The target is a bacterial Tim44/TimA family putative adaptor protein.

Target sequence: TFEPEKFLDGSKMAYEMIVMSFADGDRKTLKSLLSREVFDGFVSAIADRESRGEKVQSSFVGINKAEIIGAEMKGNESHVTVRIISELISATLDKDDAVIDGDKEAVVEVKDVWTFARDTKSRDPNWKLVATEAED

Starting nanobody, numbered sequentially along its chain: QVQLQESGGGLVQAGGSLRLSCVASGRDADEDYMVWFRQAPGKERKFVAAISRKRTTYAESVKGRFTISRDNAKNTVHLQMNSLKPEDTAVYYCHSFNEPTLANYWGKGTQVTVSS

Predicted structure:
Amino acid sequence: TFEPEKFLDGSKMAYEMIVMSFADGDRKTLKSLLSREVFDGFVSAIADRESRGEKVQSSFVGINKAEIIGAEMKGNESHVTVRIISELISATLDKDDAVIDGDKEAVVEVKDVWTFARDTKSRDPNWKLVATEAED
Amino acid sequence: QVQLQESGGGLVQAGGSLRLSCVASGRDADEDYMVWFRQAPGKERKFVAAISRKRTTYAESVKGRFTISRDNAKNTVHLQMNSLKPEDTAVYYCHSFNEPTLANYWGKGTQVTVSS
């Protein structure tokens, strides 16, 4: 039985974990939360950052809004799409610790449309992130 | 809606050249980390080349042979592939990543086949 409020609570926790794990380069955590395609994209960006000696310094401020905006079945998979509006502080530092993108103190609002999927015939209750989209 | 559309694939003899293009629509991708991946049959998807604003990065297996470039006016990324080898045979995928939002988009791929 699907419970929307419990789903949204879980999606908020997953959102924070994923954002912070990407910033930290924590591939193990990301692999457990992401589909293969999303994981490949995230890891490619992390690997490029590391090859240049760059670092991301990030702080998760909070989530202003999270709402389910769609749900559908694709074969045996349940897909739930969530609109998330969050506030983050993020800066990218080069190998000499100079800021090359973002700002160490400015709070920015981020608008995301994320889709989670779960195999309904599996005993694994966990959802994986299968799509990330920016809301303009 | 956001779409990435690859083109320029095909069949080519070893030693030949192809130029792939990836056109983004539905969003301005000029700040995105744009990547070409490739996937040979039965193999995992592998990084080929990337471009982010002013910097390019290449897999070791393609350095000196492939060149990635960006035309922001046309919201397009190109992959010029020279001195092609049978090992370059794969479906080539365009990928767009917006680091601030983690937005992650994939094209449907274009087939490149290099015959000996």
């Amino acid at each position: 039985t699907f419970e929307p409020e419990k789903f949204l609570d879980g999606s908020k926790m997953a959102y924070e974990m994923i954002v912070m794990s990407f910033a930290d380069g924590d591939r193990k955590t990301l692999k457990s939360l992401l589909s293969r395609e999303v994981f490949d994209g995230f890891v490619s960006a992390i690997a490029d950052r590391e090859s240049r000696g760059e670092k991301v310094q990030s702080s998760f401020v909070g989530i202003n809004k999270a709402e389910i905006i769609g749900a559908e079945m694709k074969g045996n998979e349940s897909h739930v799409t969530v609109r998330i509006i969050s506030e983050l502080i993020s800066a990218t530092l080069d190998k000499d610790d100079a800021v090359i993108d973002g700002d160490k103190e400015a709070v920015v609002e981020v608008k995301d449309v994320w889709t989670f999927a779960r195999d309904t015939k599996s005993r694994d209750p966990n959802w994986k992130l299968v799509a990330t989209e920016a809301e303009d | 809606q956001v779409q990435l559309q690859e083109s320029g694939g095909g069949l080519v003899q070893a030693g030949g050249s192809l130029r792939l293009s990836c056109v983004a629509s539905g969003r301005d991708a000029d700040e995105d980390y744009m990547v070409w991946f490739r996937q040979a049959p039965g193999k995992e998807r592998k990084f080929v080349a990337a471009i982010s604003r002013k910097r390019t990065t290449y897999a070791e297996s393609v350095k000196g042979r492939f060149t990635i470039s960006r035309d922001n006016a046309k919201n397009t990324v190109h992959l010029q592939m020279n001195s092609l080898k049978p090992e370059d045979t794969a479906v080539y995928y365009c990928h767009s990543f917006n680091e601030p939002t983690l937005a992650n988009y994939w094209g449907k791929g274009t087939q490149v086949t290099v015959s000996s």

Every verdict on binding here is computed from a predicted structure, and neither structures nor outcomes have been measured.

What does D28S+R55S+P100K+N104Q do to the starting nanobody?

The calculation favors this mutant, and all four edits are carried forward. R55S, in CDR2, removes a positive charge close to target R52, which plausibly relieves repulsion. In CDR3, Q104 keeps the asparagine's hydrogen bonds to target T132 and the V38 backbone, and its longer side chain now rests against V38. Binder K100 only grazes target D101 and V110, and position 28 has no lasting contact. No single edit can be given the credit.

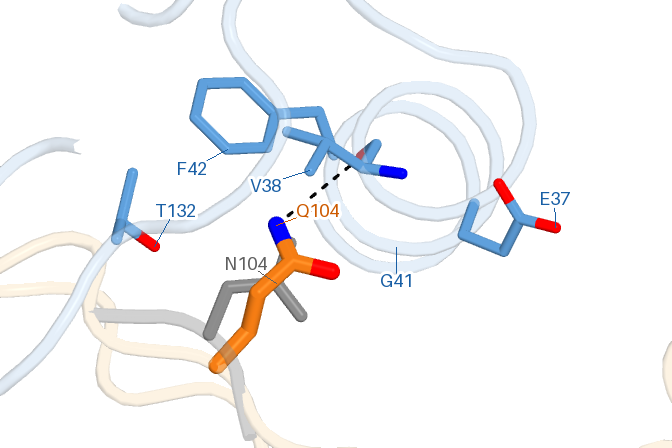
N104Q is shown with the old side chain in gray, the new one in orange, and target E37, V38, G41, F42 and T132 in blue. Here and below, any dashes link polar atoms that lie close in one sampled model; the text goes by what most predictions agree on, which may be fewer bonds.

How does Y33K+H95S+Q104S compare with the best design so far?

It is strongly disfavored and is dropped. Before the edits, binder Y33 in CDR1 lies against the target's helical residues S44, A45 and D48, while H95 and Q104 in CDR3 cover target G41 and V38. The mutant cannot be placed reliably, so its contacts are unknown. A flexible lysine and two small serines probably cover this surface poorly.

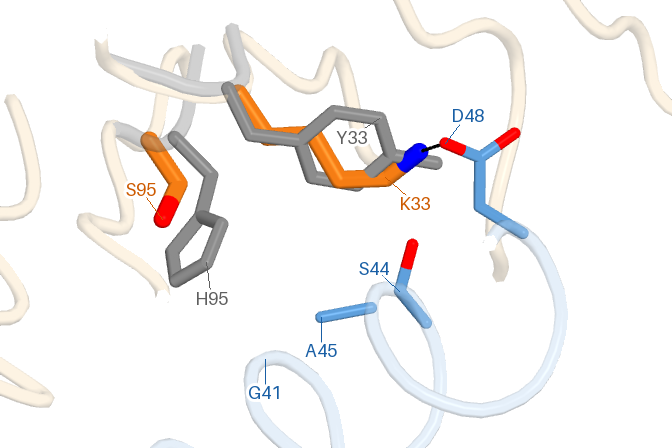
Y33K+H95S is shown beside target G41, S44, A45 and D48.

What happens with V35G+F97N+L102G?

The calculation strongly disfavors it, so the edits are discarded. In CDR3, F97 sits against target F22, G41, F42 and A45, and L102 against V19, F22 and F42. Binder V35 only brushes target S44. No dependable binding arrangement emerges for the mutant, but a polar asparagine and a glycine would be expected to leave that hydrophobic patch poorly filled.

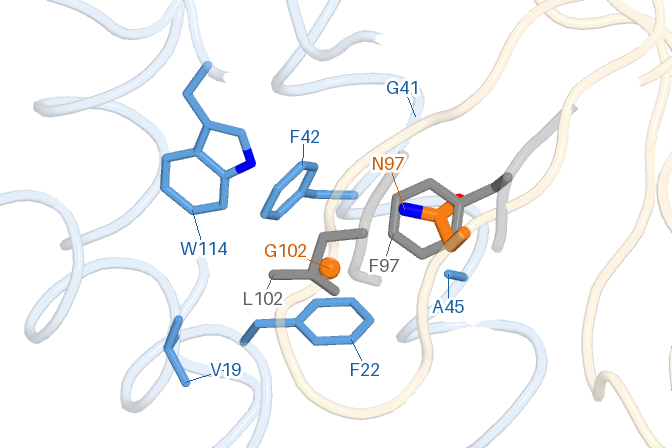
F97N+L102G appears with target V19, F22, G41, F42, A45 and W114.

What about reversing a CDR3 charge with E99R?

This mutant is disfavored, and E99 stays. The glutamate only skims target F22 and A45, whereas the arginine forms a salt bridge with target E54 and comes close to the positive target R52. Elsewhere, binder Y33 gains a hydrogen bond to target S44, and binder Y105 loses one to the target A134 backbone. The repulsion and the lost bond may outweigh the gains in this setting.

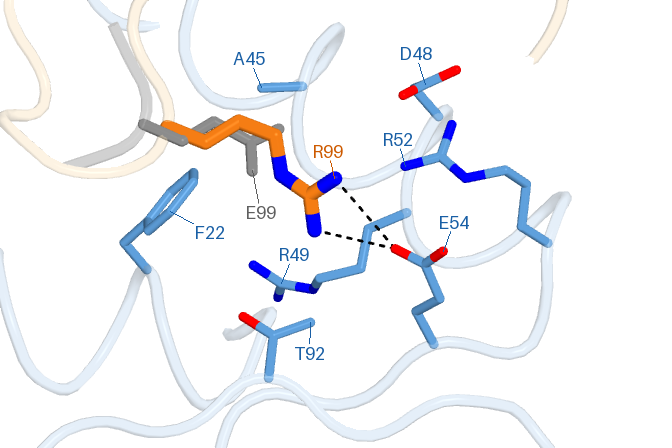
E99R is drawn among target F22, A45, D48, R49, R52, E54 and T92.

How does S52R, in CDR2, fare?

Favored by the calculation, it becomes the best design so far. The serine has no lasting contact, but the long arginine reaches target E54 to form a salt bridge, and binder Y33 gains a hydrogen bond to target S44. The new arginine also lies near the target's own R52, a cost that the added contacts apparently cover here.

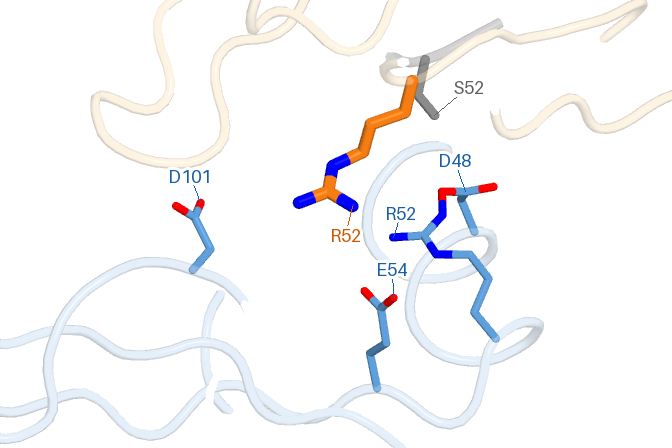
Binder edit S52R is shown with target D48, R52, E54 and D101.

What is the effect of D30S?

The calculation is indifferent, and the edit is not adopted. Neither aspartate nor serine at this CDR1 position makes sustained contact with the target, which fits the result.

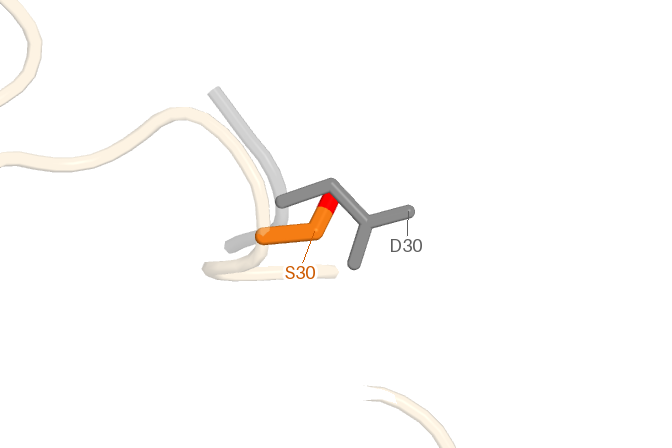
D30S is shown with no target residue near enough to draw.

What comes of R52Y+R53I+K100P+A103I?

The combination is strongly disfavored and is set aside. In the best design so far, binder R52 and K100 form salt bridges with target E54 and D101, binder R53 grazes D101, and binder A103 fits against target E133 and A134. The mutant's placement is uncertain. Removing positive charges beside acidic target residues may hurt, as may putting a branched isoleucine in an alanine's space.

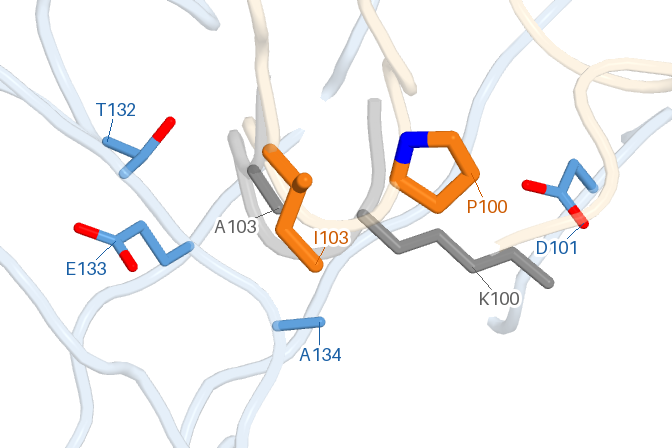
A103I+K100P is drawn with target D101, T132, E133 and A134.

How does the calculation treat A29L+D30S+Y33F, all in CDR1?

It favors the mutant, and all three edits join the best design so far. F33 keeps the ring against target S44, A45 and D48 while giving up the tyrosine's hydrogen bonds to S44, so those bonds appear dispensable. Binder positions 29 and 30 have no steady contact before or after. The contacts do not explain the gain.

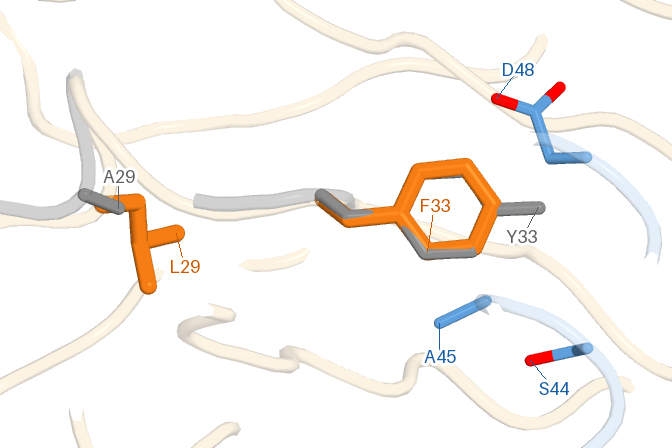
Y33F+A29L appears with target S44, A45 and D48.

And F97Y+E99I+T101S+A103L, all in CDR3?

This mutant is heavily disfavored and goes no further. It has no trustworthy predicted position, so only the old contacts offer clues. F97Y brings a hydroxyl to the hydrophobic patch around target F22 and F42, T101S trims a side chain lying on target V110 and A134, and A103L adds bulk beside target E133 and A134. Binder E99 has little contact to lose. Any of these edits could contribute.

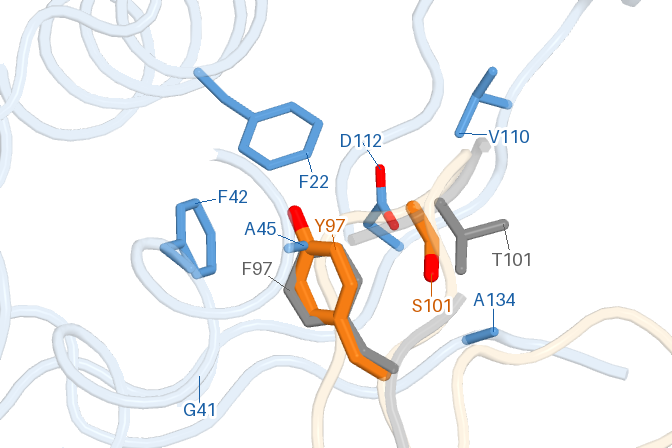
F97Y+T101S is laid onto the earlier design's pose, with target F22, G41, F42, A45, V110, D112 and A134.

What does the CDR2 charge reversal R53D do?

It is neither favored nor disfavored, so R53 remains. The arginine only brushes target I100 and D101, and the aspartate makes no lasting contact. Charge seems to matter little at this peripheral position.

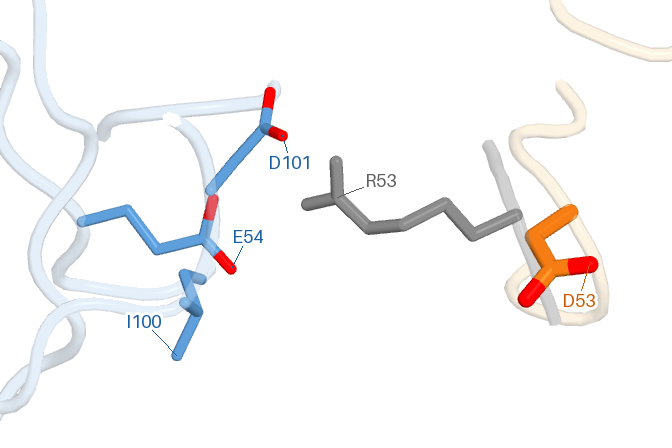
R53D is shown near target E54, I100 and D101.

How does A103T turn out?

The calculation disfavors it, and alanine is retained. Threonine still touches target E133 and A134, but nearby binder T101 loses its contact with A134, while binder E99 settles against target F22. The larger, branched side chain may nudge CDR3 into a poorer fit.

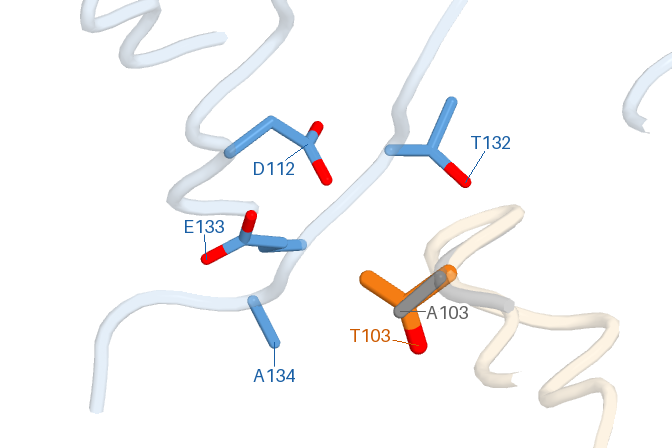
A103T is drawn with target D112, T132, E133 and A134.

What if the edits are F33Y+R53D+E99R?

The result is a tie, which leaves the best design so far in place. Binder Y33 regains its hydrogen bonds to target S44, and R99 pairs with target E54. Meanwhile, binder position 53 loses its faint contacts and T57 loses its hydrogen bond to target D48. Unlike in the lone E99R mutant, R99 shows no close approach to target R52, which may help explain why it is tolerated.

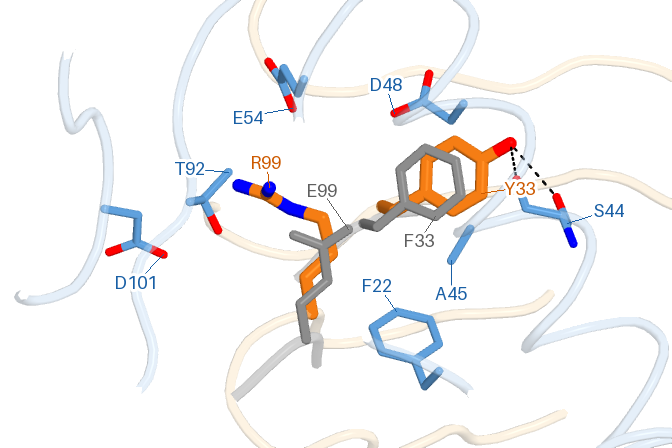
F33Y+E99R appears with target F22, S44, A45, D48, E54, T92 and D101.

Where does R53H leave the design?

The calculation has no preference, and the edit is not kept. Histidine gives up the arginine's light touch on target I100 and D101, as aspartate does, again suggesting that this contact contributes little.

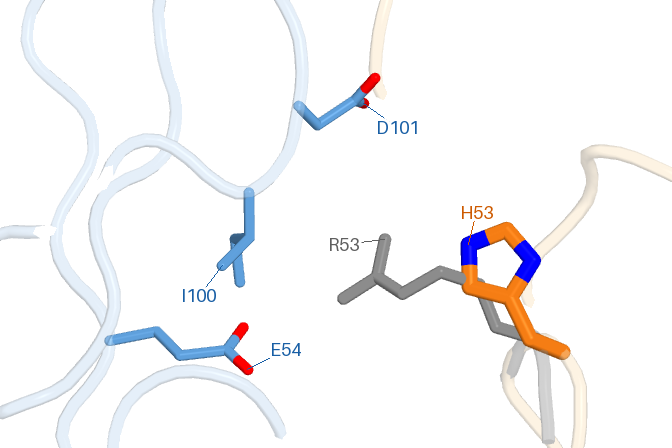
R53H is shown alongside target E54, I100 and D101.

What is the verdict on F33Y+T57N+E99R?

It comes out about level and is not carried forward. Binder Y33 again hydrogen-bonds to target S44, and R99 pairs with target E54. In CDR2, N57 loses the threonine's hydrogen bond to target D48 and only skims D48 and S51. Binder R52 gains a salt bridge with target D101 and no longer crowds target R52. These polar gains and losses may roughly cancel.

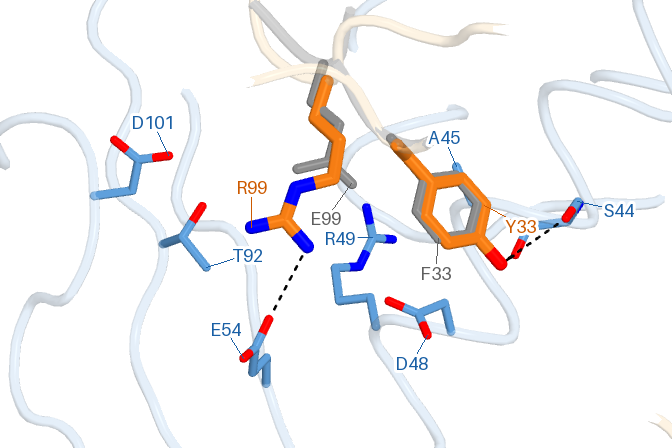
F33Y+E99R is drawn among target S44, A45, D48, R49, E54, T92 and D101.

What follows from F33H+L102T+Y105F?

The calculation strongly disfavors this mutant, and it is discarded. Binder H33 preserves the ring's contacts and adds a hydrogen bond to target S44. Binder T102 keeps its backbone hydrogen bond to target T132 and still meets F22 and F42, but no longer reaches V19. Binder F105 loses the hydrogen bond to the target A134 backbone, and A103 also loses touch with A134. A less filled hydrophobic patch and a looser hold on the strand are plausible causes, though the edits cannot be separated.

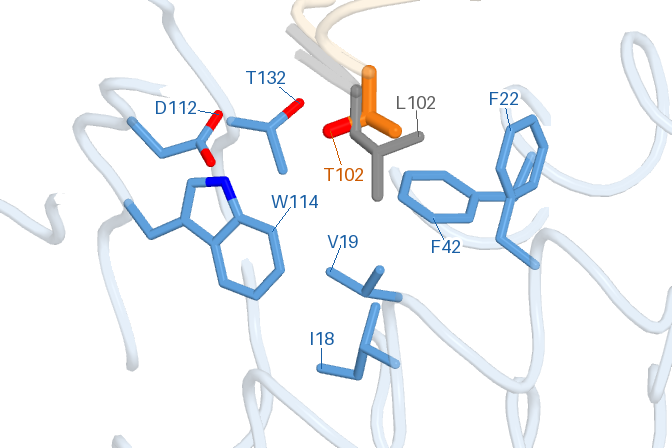
L102T is shown with target I18, V19, F22, F42, D112, W114 and T132.

The best design overall carries D28S+A29L+D30S+Y33F+S52R+R55S+P100K+N104Q, and the calculation strongly favors it over the start, with a confidently predicted interface.

Its sequence: QVQLQESGGGLVQAGGSLRLSCVASGRSLSEDFMVWFRQAPGKERKFVAAIRRKSTTYAESVKGRFTISRDNAKNTVHLQMNSLKPEDTAVYYCHSFNEKTLAQYWGKGTQVTVSS

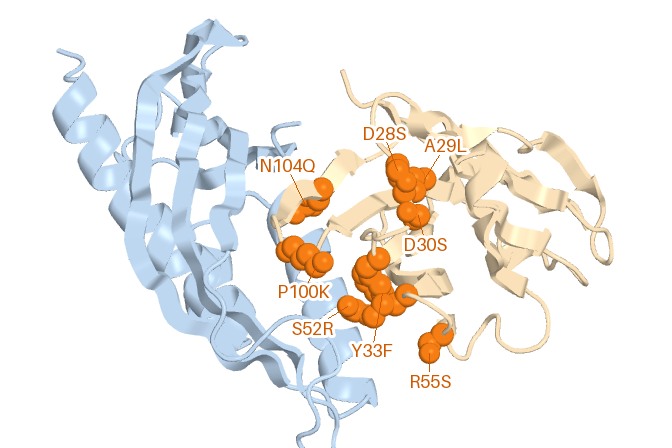
The whole final complex shows the target in pale blue and the binder in pale orange, with side chains that differ from the start as orange spheres.

What, then, does this target want from a binder?

The predictions favor a hydrophobic CDR3 core, with binder F97 and L102 covering the patch formed by target V19, F22 and F42. Beside it, binder T101, a small A103 and Y105 lie along the target's strands, the tyrosine bonding to the A134 backbone. Binder Q104 links target V38 and T132, and H95 covers target G41. Binder position 33 suits phenylalanine or tyrosine against target S44, A45 and D48.

Around this core, the favored design has serine at binder position 55, in place of an arginine beside target R52. It has arginine at position 52, whose modelled acidic partner varies and is target D48 in the final complex. Binder T57 also bonds to D48, and framework E44 and R45 pair with target R36 and E37. Binder positions 30 and 53 tolerate the substitutions tried.

The calculation disfavors enlarging A103, and it disfavors the combinations that make F97 or L102 smaller or more polar, replace Y33, H95 and Q104 together, or strip the positive charges facing target E54 and D101. An added salt bridge or hydrogen bond does not by itself ensure better predicted binding.